The target is a DUF2251 domain-containing protein from Pseudomonadota, possibly a single domain of it.

Target sequence: MNEIFESAVRSAGDLAGVFEYDGETGYFYLYEVDADSGDKIADVIWIFSGQPDFSQSDVSVRWDSSQRTVGLLIGTVLWAAFDPGSKQKFGGDYRSDGAPNIPNEVICQFTHRQ

Starting antibody Fv, with heavy (HC) and light (LC) chains each numbered sequentially: VH: QVQLQQSGAELMNPGASVKISCKSTGYYNTFYNTEWVKQRPGHGLEWMGEINLLTGKTNHNEKFKGKAIFTADASSNTAYMELSSLTSEDSAVYYCARDQLIPSPKFAYWGQGTLVTVSA VL: DVLMTQTPLSLPVSLGDQASISCRSSQTLLDSNGNDFLEWYLQKPGQSPKLLIYKASNRFSGVPDRVSGSGSGTDFTLKISRVEAEDLGVYYCFQYFQIPHTFGGGTKLEIK

Computed backbone of the complex, before any changes:
């Protein structure tokens, strides 16, 4: 009832960003769609634990216009991101009264080209 | 909590085909693989293959390629396995299972099993 | 293909005993990140298998502390420190390091 799931597969079909809240903990994953064996989760960012102050409709996952970086947005705010090419990840630690710790250049990458 | 519900038992004639369903509930998500496992009476478990519900990508144990076809309907969170040209060797219980994203076990949740009996 | 060999095939016990089950793979299940892609299941009579241990040593949710997994690479062990009636059934190990993914032959834990 309080679970939340959002995802976005990039256009090449090889990777996805996935947000999952299981009723206790919310994580943002980089998922390897093409993996045949072993782990399909390439990386993970802890977002929060406990009860969210947001709902399914507030959450979106999307790739930037160049399909290089995948982000988790809560409301209109980018809270986490993966750059698979550089193997970098950003953000997490969602707080309703806080701000994401994400470099402005990463945030601009998501908003600038749209 | 994730639950997997399989279609009911089937009594089949040799040479026929059967389609087994596996519906996942509990999470609304399609990024898991549905795994298919065969267990004949008195035998152990055999991995048959898998399908990703969103992408439709399949992997087969080569032993079952040509015997089993995997399909999925992402909108209903349901995976299917179709067995063709049934023989007595296909009489078994067939399980579906699925993985979990974190922690990432391969067979985190199992269906109740579907008994297929092929008459002699 | 990766061959998974379990011993013993049958393990008769009295309630309260320790039990130890071995699983050996024909090649390493350890990846470059330090994960062993080895799982353990229990199948009780008349039931579907249930996950006990993932990645060789991690207890899945709801699995009691008396059940533990250990080992790495090619040699793995499942231990039950004090066998209870609910532990009886057939134990399987499983590798998903490489396709085809393969199960061990099973070990039946039963009352002697």
């Amino acid at each position: 009832m309080n679970e939340i799931f959002e995802s976005a597969v990039r256009s090449a079909g090889d990777l996805a960003g996935v947000f999952e809240y299981d009723g206790e903990t919310g994580y943002f994953y980089l998922y390897e769609v093409d993996a045949d064996s072993g782990d399909k989760i390439a990386d993970v960012i802890w977002i929060f634990s406990g009860q969210p102050d947001f709902s399914q409709s507030d959450v979106s996952v999307r790739w930037d216009s160049s399909q290089r970086t995948v982000g988790l947005l809560i409301g209109t705010v980018l809270w986490a991101a993966f750059d698979p090419g550089s193997k970098q990840k950003f953000g997490g630690d969602y707080r309703s009264d806080g701000a994401p710790n994400i470099p402005n250049e990463v945030i601009c990458q998501f908003t600038h080209r749209q | 909590q994730v639950q997997l519900q399989q279609s009911g038992a089937e009594l089949m004639n040799p040479g026929a085909s059967v389609k087994i369903s596996c519906k996942s509930t509990g999470y609304y998500n399609t990024f898991y693989n549905t795994e298919w496992v065969k267990q004949r009476p008195g035998h152990g478990l055999e991995w048959m293959g898998e399908i990703n519900l969103l992408t439709g990508k399949t992997n087969h144990n080569e032993k079952f390629k040509g015997k089993a076809i995997f399909t999925a309907d992402a909108s209903s969170n349901t995976a299917y396995m179709e067995l063709s040209s049934l023989t007595s060797e296909d009489s078994a219980v067939y399980y579906c299972a699925r993985d979990q994203l974190i922690p990432s076990p391969k067979f985190a949740y199992w269906g109740q099993g579907t008994l297929v009996t092929v008459s002699a | 293909d990766v061959l998974m060999t379990q011993t013993p095939l049958s393990l008769p016990v009295s309630l309260g005993d320790q039990a130890s089950i071995s699983c050996r793979s024909s090649q390493t299940l350890l990846d470059s990140n330090g994960n062993d892609f080895l799982e353990w299941y229990l199948q009780k009579p008349g039931q579907s298998p249930k996950l006990l241990i993932y990645k060789a040593s991690n207890r899945f949710s709801g699995v009691p502390d008396r059940v533990s997994g250990s080992g790495s690479g090619t040699d793995f062990t499942l231990k039950i420190s004090r066998v209870e009636a609910e532990d009886l059934g057939v134990y399987y190990c499983f590798q998903y390091f490489q396709i085809p993914h393969t199960f061990g032959g099973g070990t039946k834990l039963e009352i002697k």

All structures and binding outcomes here are computational predictions, and none has been measured in an assay.

## Trial 1: HC 52

The edit HC Asn52→Lys changes a CDR-H2 residue that only grazes target Tyr31. The variant is annotated as affinity-enhancing in the prediction and becomes the baseline.

The lysine forms a salt bridge with target Asp36 and a hydrogen bond to the backbone of target Ala35. A long, positively charged side chain probably suits this acidic loop. Elsewhere, HC Tyr32 gains a hydrogen bond to target Glu20 and HC Leu54 meets target Val33, although HC Glu50 now lies near the like charge of Asp36.

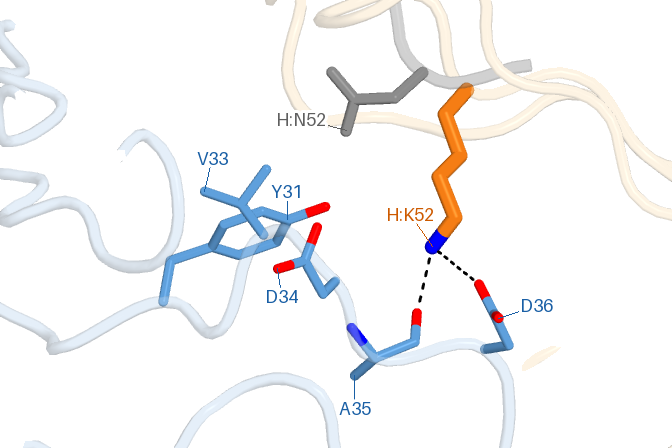
HC Asn52→Lys beside target Tyr31, Ala35 and Asp36, with the old side chain gray, the new one orange and target residues blue. Only one of the repeated predictions is pictured each time, with dashes for its possible hydrogen bonds; only those that persist from model to model count as bonds in the text.

## Trial 2: HC 101

HC Leu101→Tyr alters a CDR-H3 residue that rests against target Tyr29, Tyr31 and Ile41. There is reason to expect that this edit makes binding much weaker, and the baseline stands.

Of those partners, the tyrosine keeps only Tyr31. Its large, rigid ring may not fit where leucine lies between the target's strand surface and the adjoining loop.

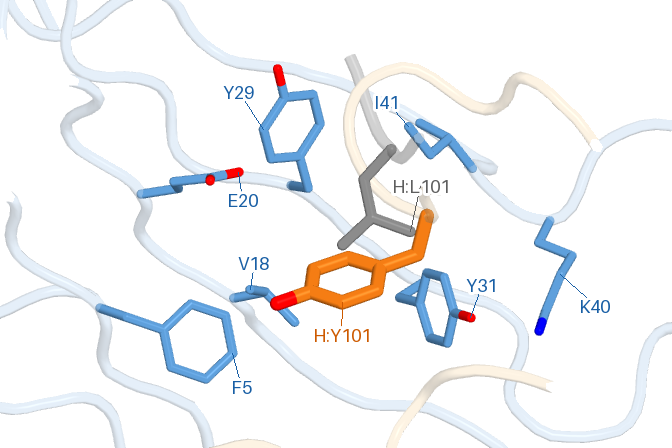
HC Leu101→Tyr with target Tyr29, Tyr31, Lys40 and Ile41.

## Trial 3: HC 102

HC Ile102→Pro replaces the next CDR-H3 residue, which contacts target Tyr27, Tyr29 and Ile41. The variant's predicted affinity is lower than that of the baseline, so isoleucine stays.

Proline still touches Tyr29 and Ile41 but loses target Tyr27. Its compact ring probably covers less of this aromatic patch, and it may also constrain the CDR backbone.

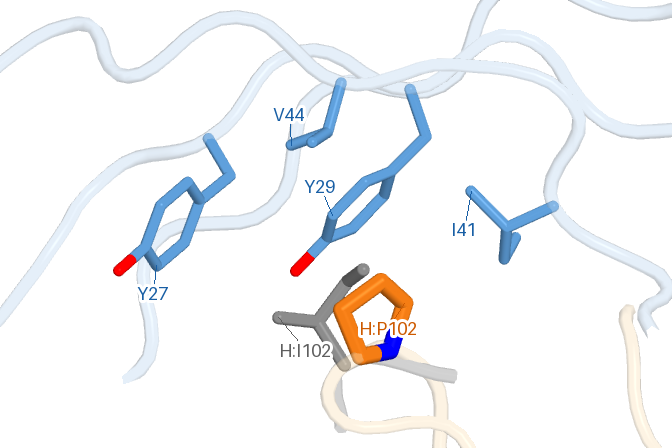
HC Ile102→Pro with target Tyr27, Tyr29, Ile41 and Val44.

## Trial 4: LC 101

LC His101→Arg changes a CDR-L3 residue that hydrogen-bonds to target Ser37 and to the backbone of target Asp36. The edit is worth a look because it is predicted to impair binding, and it is not kept.

Arginine preserves the backbone bond but loses the one to Ser37, and it forms no salt bridge with Asp36. Although LC Phe97 picks up a backbone hydrogen bond to Ser37, histidine's shorter reach appears better matched to this spot.

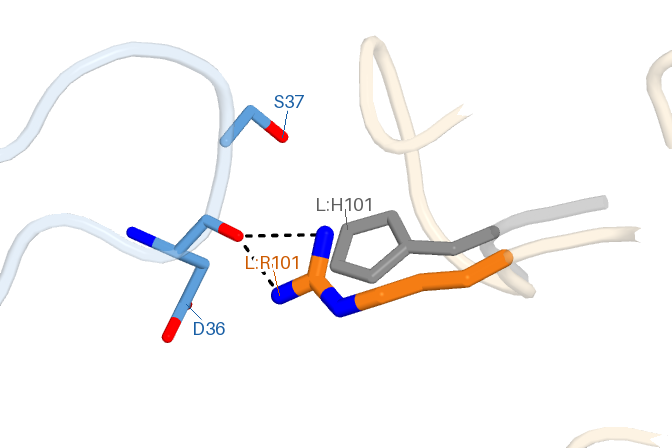
LC His101→Arg with target Asp36 and Ser37.

## Trial 5: HC 31

HC Phe31→His alters a CDR-H1 residue that lies against target Phe5, Ser7, Ala16, Val18 and Tyr31, and makes a backbone hydrogen bond to the last of these. In the prediction, the variant is annotated as strongly affinity-lowering, and it is discarded.

No reliable binding arrangement emerges, so new contacts cannot be assigned. The smaller, more polar histidine ring is probably a poor substitute on this largely hydrophobic strand surface.

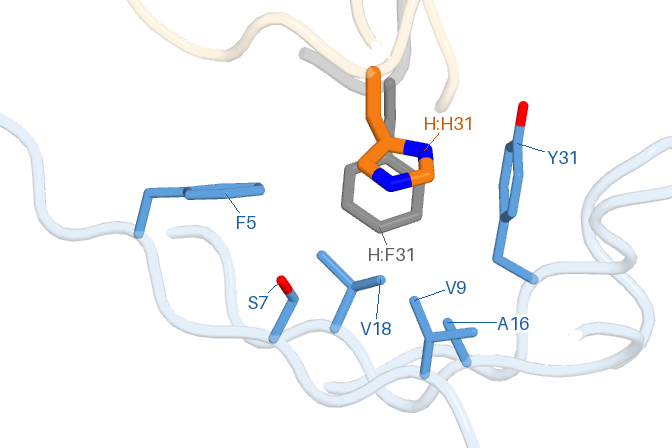
HC Phe31→His, overlaid on the baseline pose, with target Phe5, Ala16, Val18 and Tyr31.

## Trial 6: HC 54

HC Leu54→His replaces a CDR-H2 residue in contact with target Val9 and Val33. There is reason to expect weaker binding from this edit, and leucine is retained.

Histidine keeps Val33 but loses Val9, which HC Phe31 now touches, while HC Tyr27 loses its packing against target Glu3 and Glu20. An aliphatic side chain likely complements the valines better than a polar ring does.

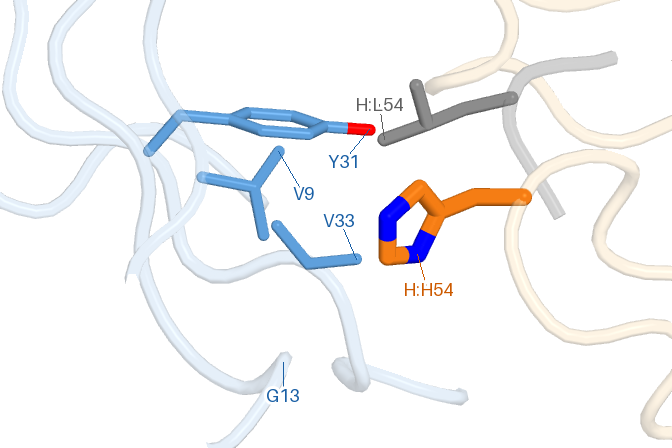
HC Leu54→His with target Val9 and Val33.

## Trial 7: LC 97, 99 and 101

This trial combines LC Phe97→Leu, Ile99→Val and His101→Arg in CDR-L3. LC Phe97 brushes target Ser37 and Gly38, while LC Ile99 leans on target Asp36 and makes a backbone hydrogen bond to Ser37. LC His101 bonds to Ser37 and the Asp36 backbone. The variant's modelled affinity appears far lower than the baseline's, and all three edits are dropped.

The leucine only skims Ser37, the valine hardly reaches Asp36, and the arginine keeps just its backbone bond. Losing the hydrogen bonds to Ser37 plausibly loosens the hold on the target loop. The penalty exceeds that of the arginine alone, but the shares of the other edits cannot be separated.

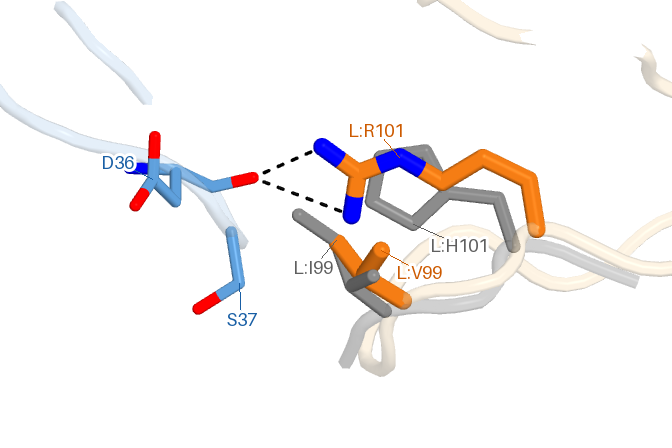
LC His101→Arg and LC Ile99→Val with target Asp36 and Ser37.

## Trial 8: LC 37

LC Phe37→Ala removes a CDR-L1 ring that lies against target Gly38 and Asp39. The edit merits attention because it is predicted to impair binding severely, and the baseline is unchanged.

Alanine makes no stable contact with the target, and the hydrogen bond from LC His101 to target Ser37 also disappears. Glycine leaves the target backbone exposed, so a flat ring probably provides a supporting surface that a methyl group cannot.

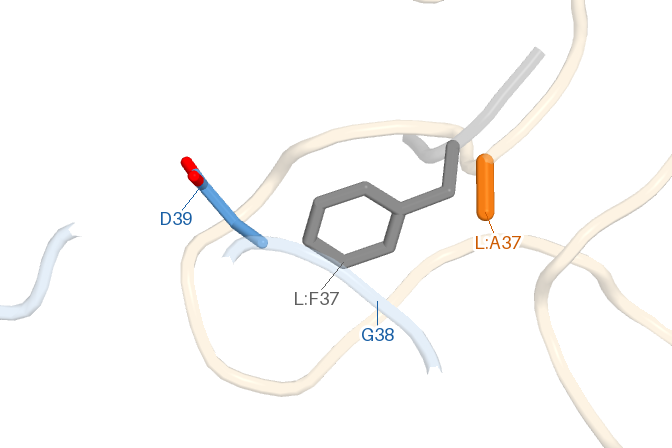
LC Phe37→Ala with target Gly38 and Asp39.

## Trial 9: HC 59

HC Asn59→Gly removes a CDR-H2 side chain that touches target Asp36 and hydrogen-bonds to it. The variant is annotated as affinity-lowering by the computation and is set aside.

Glycine has no lasting target contact. The asparagine amide likely helps satisfy the Asp36 carboxylate, even with lysines already nearby.

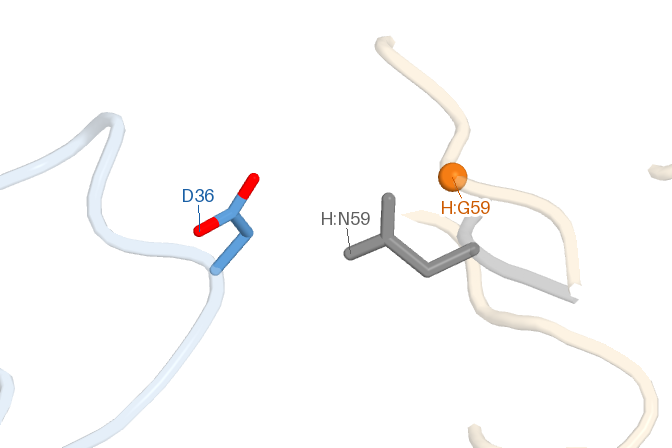
HC Asn59→Gly with target Asp36.

## Trial 10: HC 99

HC Asp99→Ser changes a CDR-H3 residue that forms a salt bridge with target Lys40. Binding is expected to be much weaker with this edit, so aspartate remains.

The variant cannot be placed on the target with confidence. A neutral serine cannot balance the charge of Lys40, which suggests that this pairing is an important anchor in an otherwise acidic loop.

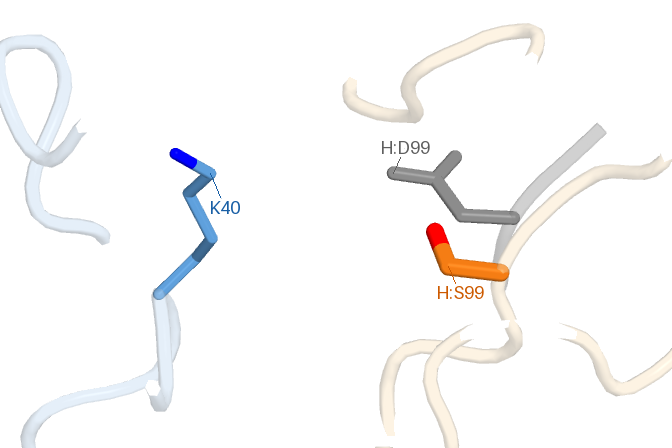
HC Asp99→Ser with target Lys40.

## Trial 11: LC 37, 55 and 96

LC Phe37→Tyr, Lys55→Arg and Tyr96→Arg are made together. LC Phe37 covers target Gly38 and Asp39, and LC Lys55 in CDR-L2 forms a salt bridge with Asp39. LC Tyr96 in CDR-L3 rests on Gly38 and shares a backbone-to-backbone hydrogen bond with it. Compared with the baseline, the variant seemingly has lower predicted affinity, and none of its edits is carried forward.

LC Tyr37 keeps the packing and adds a hydrogen bond to the Asp39 backbone, and LC Arg55 preserves the salt bridge. LC Arg96 retains the backbone bond but no longer packs against Gly38. Meanwhile, HC Lys52 trades target Ala35 and Asp36 for target Tyr31. These losses may outweigh the gains, though no single edit can be blamed.

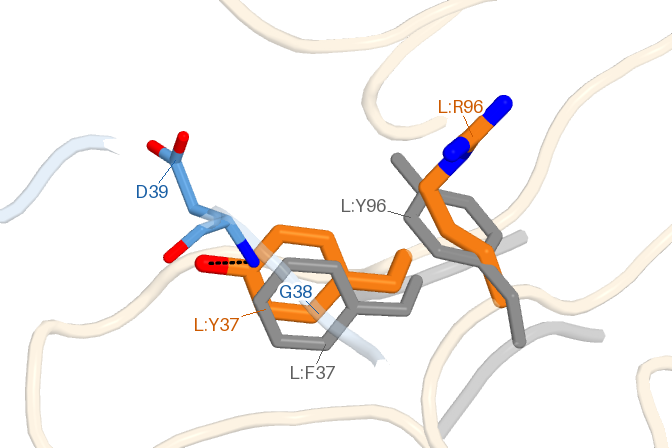
LC Phe37→Tyr and LC Tyr96→Arg with target Gly38 and Asp39.

## Trial 12: HC 105

HC Pro105→Thr alters a CDR-H3 residue with no persistent target contact. The edit is worth a look because it is predicted to improve binding, and it joins HC Lys52 in the baseline.

Threonine makes no persistent contact either. LC Asp31 no longer sits near the like charge of target Asp39, but that also happens in several variants that fare worse, so the contacts do not explain the gain. Replacing proline may let CDR-H3 settle more favorably.

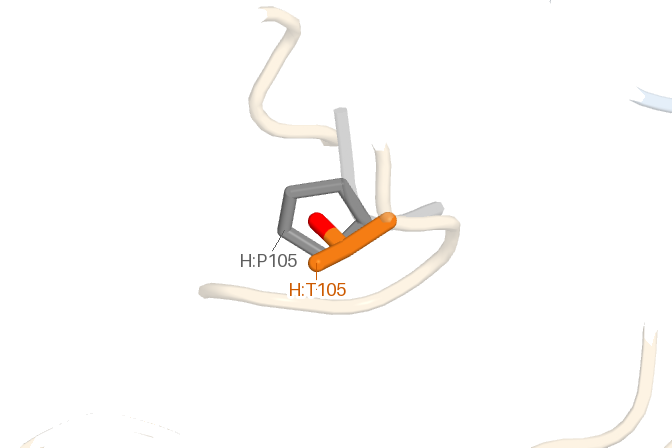
HC Pro105→Thr, with no target residue close enough to be drawn.

## Trial 13: HC 34, HC 101 and LC 31

This trial combines HC Thr34→Ile, HC Leu101→Ser and LC Asp31→Ser. HC Leu101 contacts target Tyr29, Tyr31 and Ile41, whereas the other two, in CDR-H1 and CDR-L1, have no regular target partner. The variant is annotated as affinity-enhancing in the prediction, and all three edits enter the baseline.

HC Ser101 keeps Tyr29 and Ile41, the partners that tyrosine loses in trial 2, and gives up Tyr31. HC Ile34 and LC Ser31 remain out of contact, while HC Phe31 gains a backbone hydrogen bond to target Lys40. A smaller residue at HC 101 may allow a closer fit, and removing the LC aspartate may ease repulsion from the acidic loop. Neither explanation is tested separately.

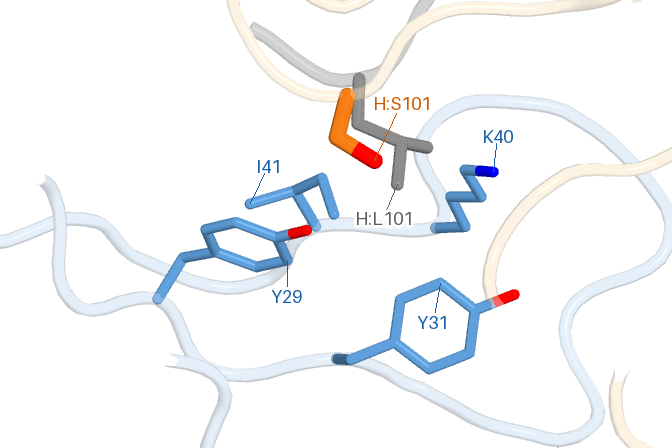
HC Leu101→Ser with target Tyr29, Tyr31, Lys40 and Ile41.

## Trial 14: LC 33

LC Asn33→Arg lengthens a CDR-L1 side chain that makes no consistent contact with the target. There is reason to expect that binding becomes neither appreciably stronger nor weaker, and the baseline keeps asparagine.

Arginine reaches the backbone of target Ala42 and forms a hydrogen bond. The gain may be offset by the cost of ordering a flexible side chain and displacing water.

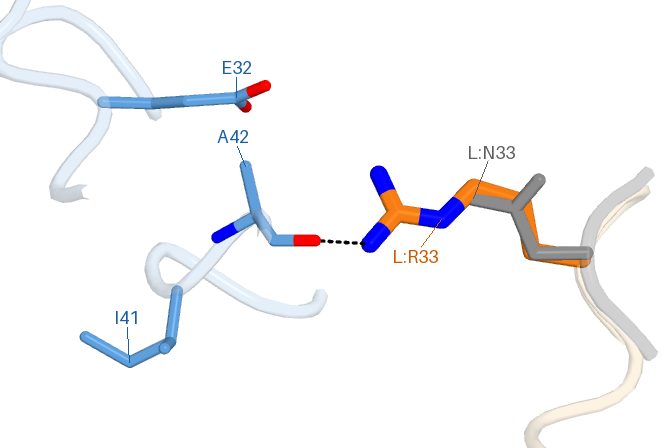
LC Asn33→Arg with target Glu32, Ile41 and Ala42.

## Trial 15: HC 102, HC 106 and LC 101

HC Ile102→Pro, HC Lys106→Ala and LC His101→Arg are introduced together. HC Ile102 now contacts target Tyr27, Tyr29 and Val44, and HC Lys106 in CDR-H3 grazes target Asp36. LC His101 bonds to target Ser37 and the Asp36 backbone. The variant's computed affinity is far below that of the baseline, which stays in place.

Proline retains only Tyr29, alanine has no stable contact, and arginine again loses Ser37. HC Ser101 also slips off target Tyr29. The proline and arginine are each unfavorable alone in earlier trials, so their costs probably accumulate, while the effect of the alanine is unresolved.

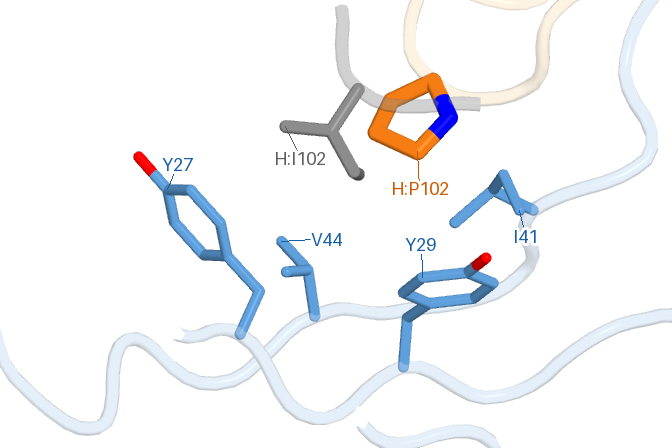
HC Ile102→Pro with target Tyr27, Tyr29, Ile41 and Val44.

## Trial 16: HC 31, 59 and 102

This trial makes HC Phe31→Gln, Asn59→Tyr and Ile102→Asp. HC Phe31 covers the strand surface around target Phe5, Val18 and Tyr31. HC Asn59 hydrogen-bonds to target Asp36, and HC Ile102 lies against target Tyr27, Tyr29 and Val44. The combination is notable because it is predicted to impair binding greatly, and it is not adopted.

No dependable model of the complex results. Polar or charged groups replace hydrophobic ones at HC 31 and HC 102, and a bulky ring replaces the amide beside Asp36. Each could contribute, but their effects cannot be told apart.

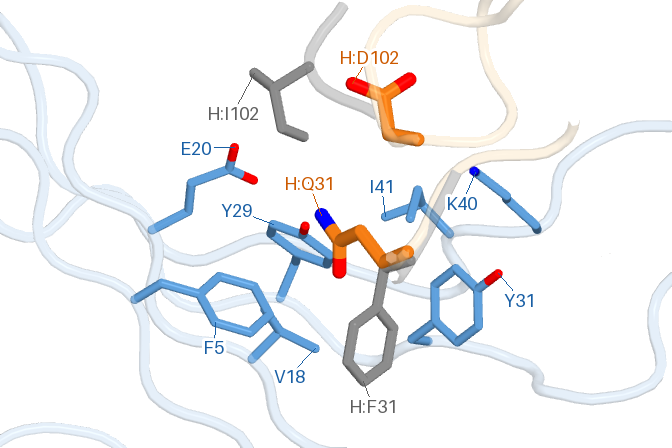
HC Phe31→Gln and HC Ile102→Asp, overlaid on the baseline pose, with target Phe5, Val18, Tyr29, Tyr31 and Ile41.

## Final design and target preferences

The best design is the baseline from trial 13, carrying HC Thr34→Ile, Asn52→Lys, Leu101→Ser and Pro105→Thr together with LC Asp31→Ser. It is predicted to bind far better than the starting antibody, and its interface is modelled with confidence.

Final sequence: VH: QVQLQQSGAELMNPGASVKISCKSTGYYNTFYNIEWVKQRPGHGLEWMGEIKLLTGKTNHNEKFKGKAIFTADASSNTAYMELSSLTSEDSAVYYCARDQSIPSTKFAYWGQGTLVTVSA VL: DVLMTQTPLSLPVSLGDQASISCRSSQTLLSSNGNDFLEWYLQKPGQSPKLLIYKASNRFSGVPDRVSGSGSGTDFTLKISRVEAEDLGVYYCFQYFQIPHTFGGGTKLEIK

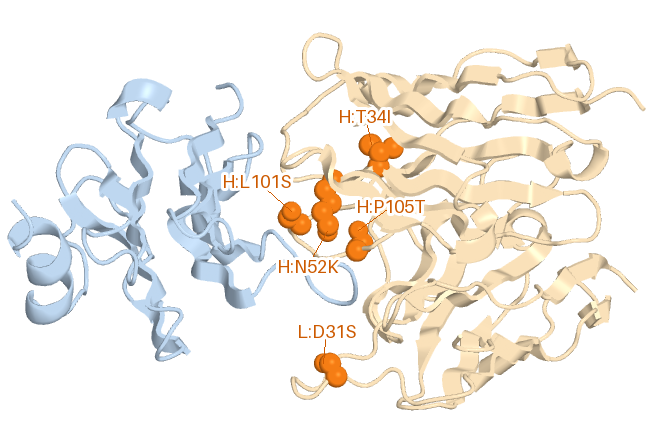
The final complex, with the target pale blue, the binder pale orange and side chains that differ from the start as orange spheres.

On the target's strands, the predictions favor hydrophobic cover: phenylalanine at HC 31 over target Phe5, Ala16, Val18 and Tyr31, and isoleucine at HC 102 against target Tyr27 and Tyr29. Leucine is preferred to histidine at HC 54, beside target Val33. HC 101 accommodates leucine or, alongside other edits, serine.

Along the target loop from Asp36 to Lys40, they favor precisely placed charges and hydrogen bonds. HC Lys52 and HC Asn59 engage Asp36, LC His101 holds Ser37, and HC Asp99 pairs with Lys40. The LC Phe37 ring supports Gly38 and Asp39. The final model also retains salt bridges from HC Lys57 to Asp36 and from LC Lys55 to Asp39, though neither is tested alone. Away from direct contact, threonine is favored over proline at HC 105.

The predictions argue against polar replacements at the hydrophobic anchors, tyrosine at HC 101, proline at HC 102, and removing the side chains that hold the loop. Extra positive charge is not enough by itself, since arginine is unfavorable at LC 101 and brings no clear benefit at LC 33.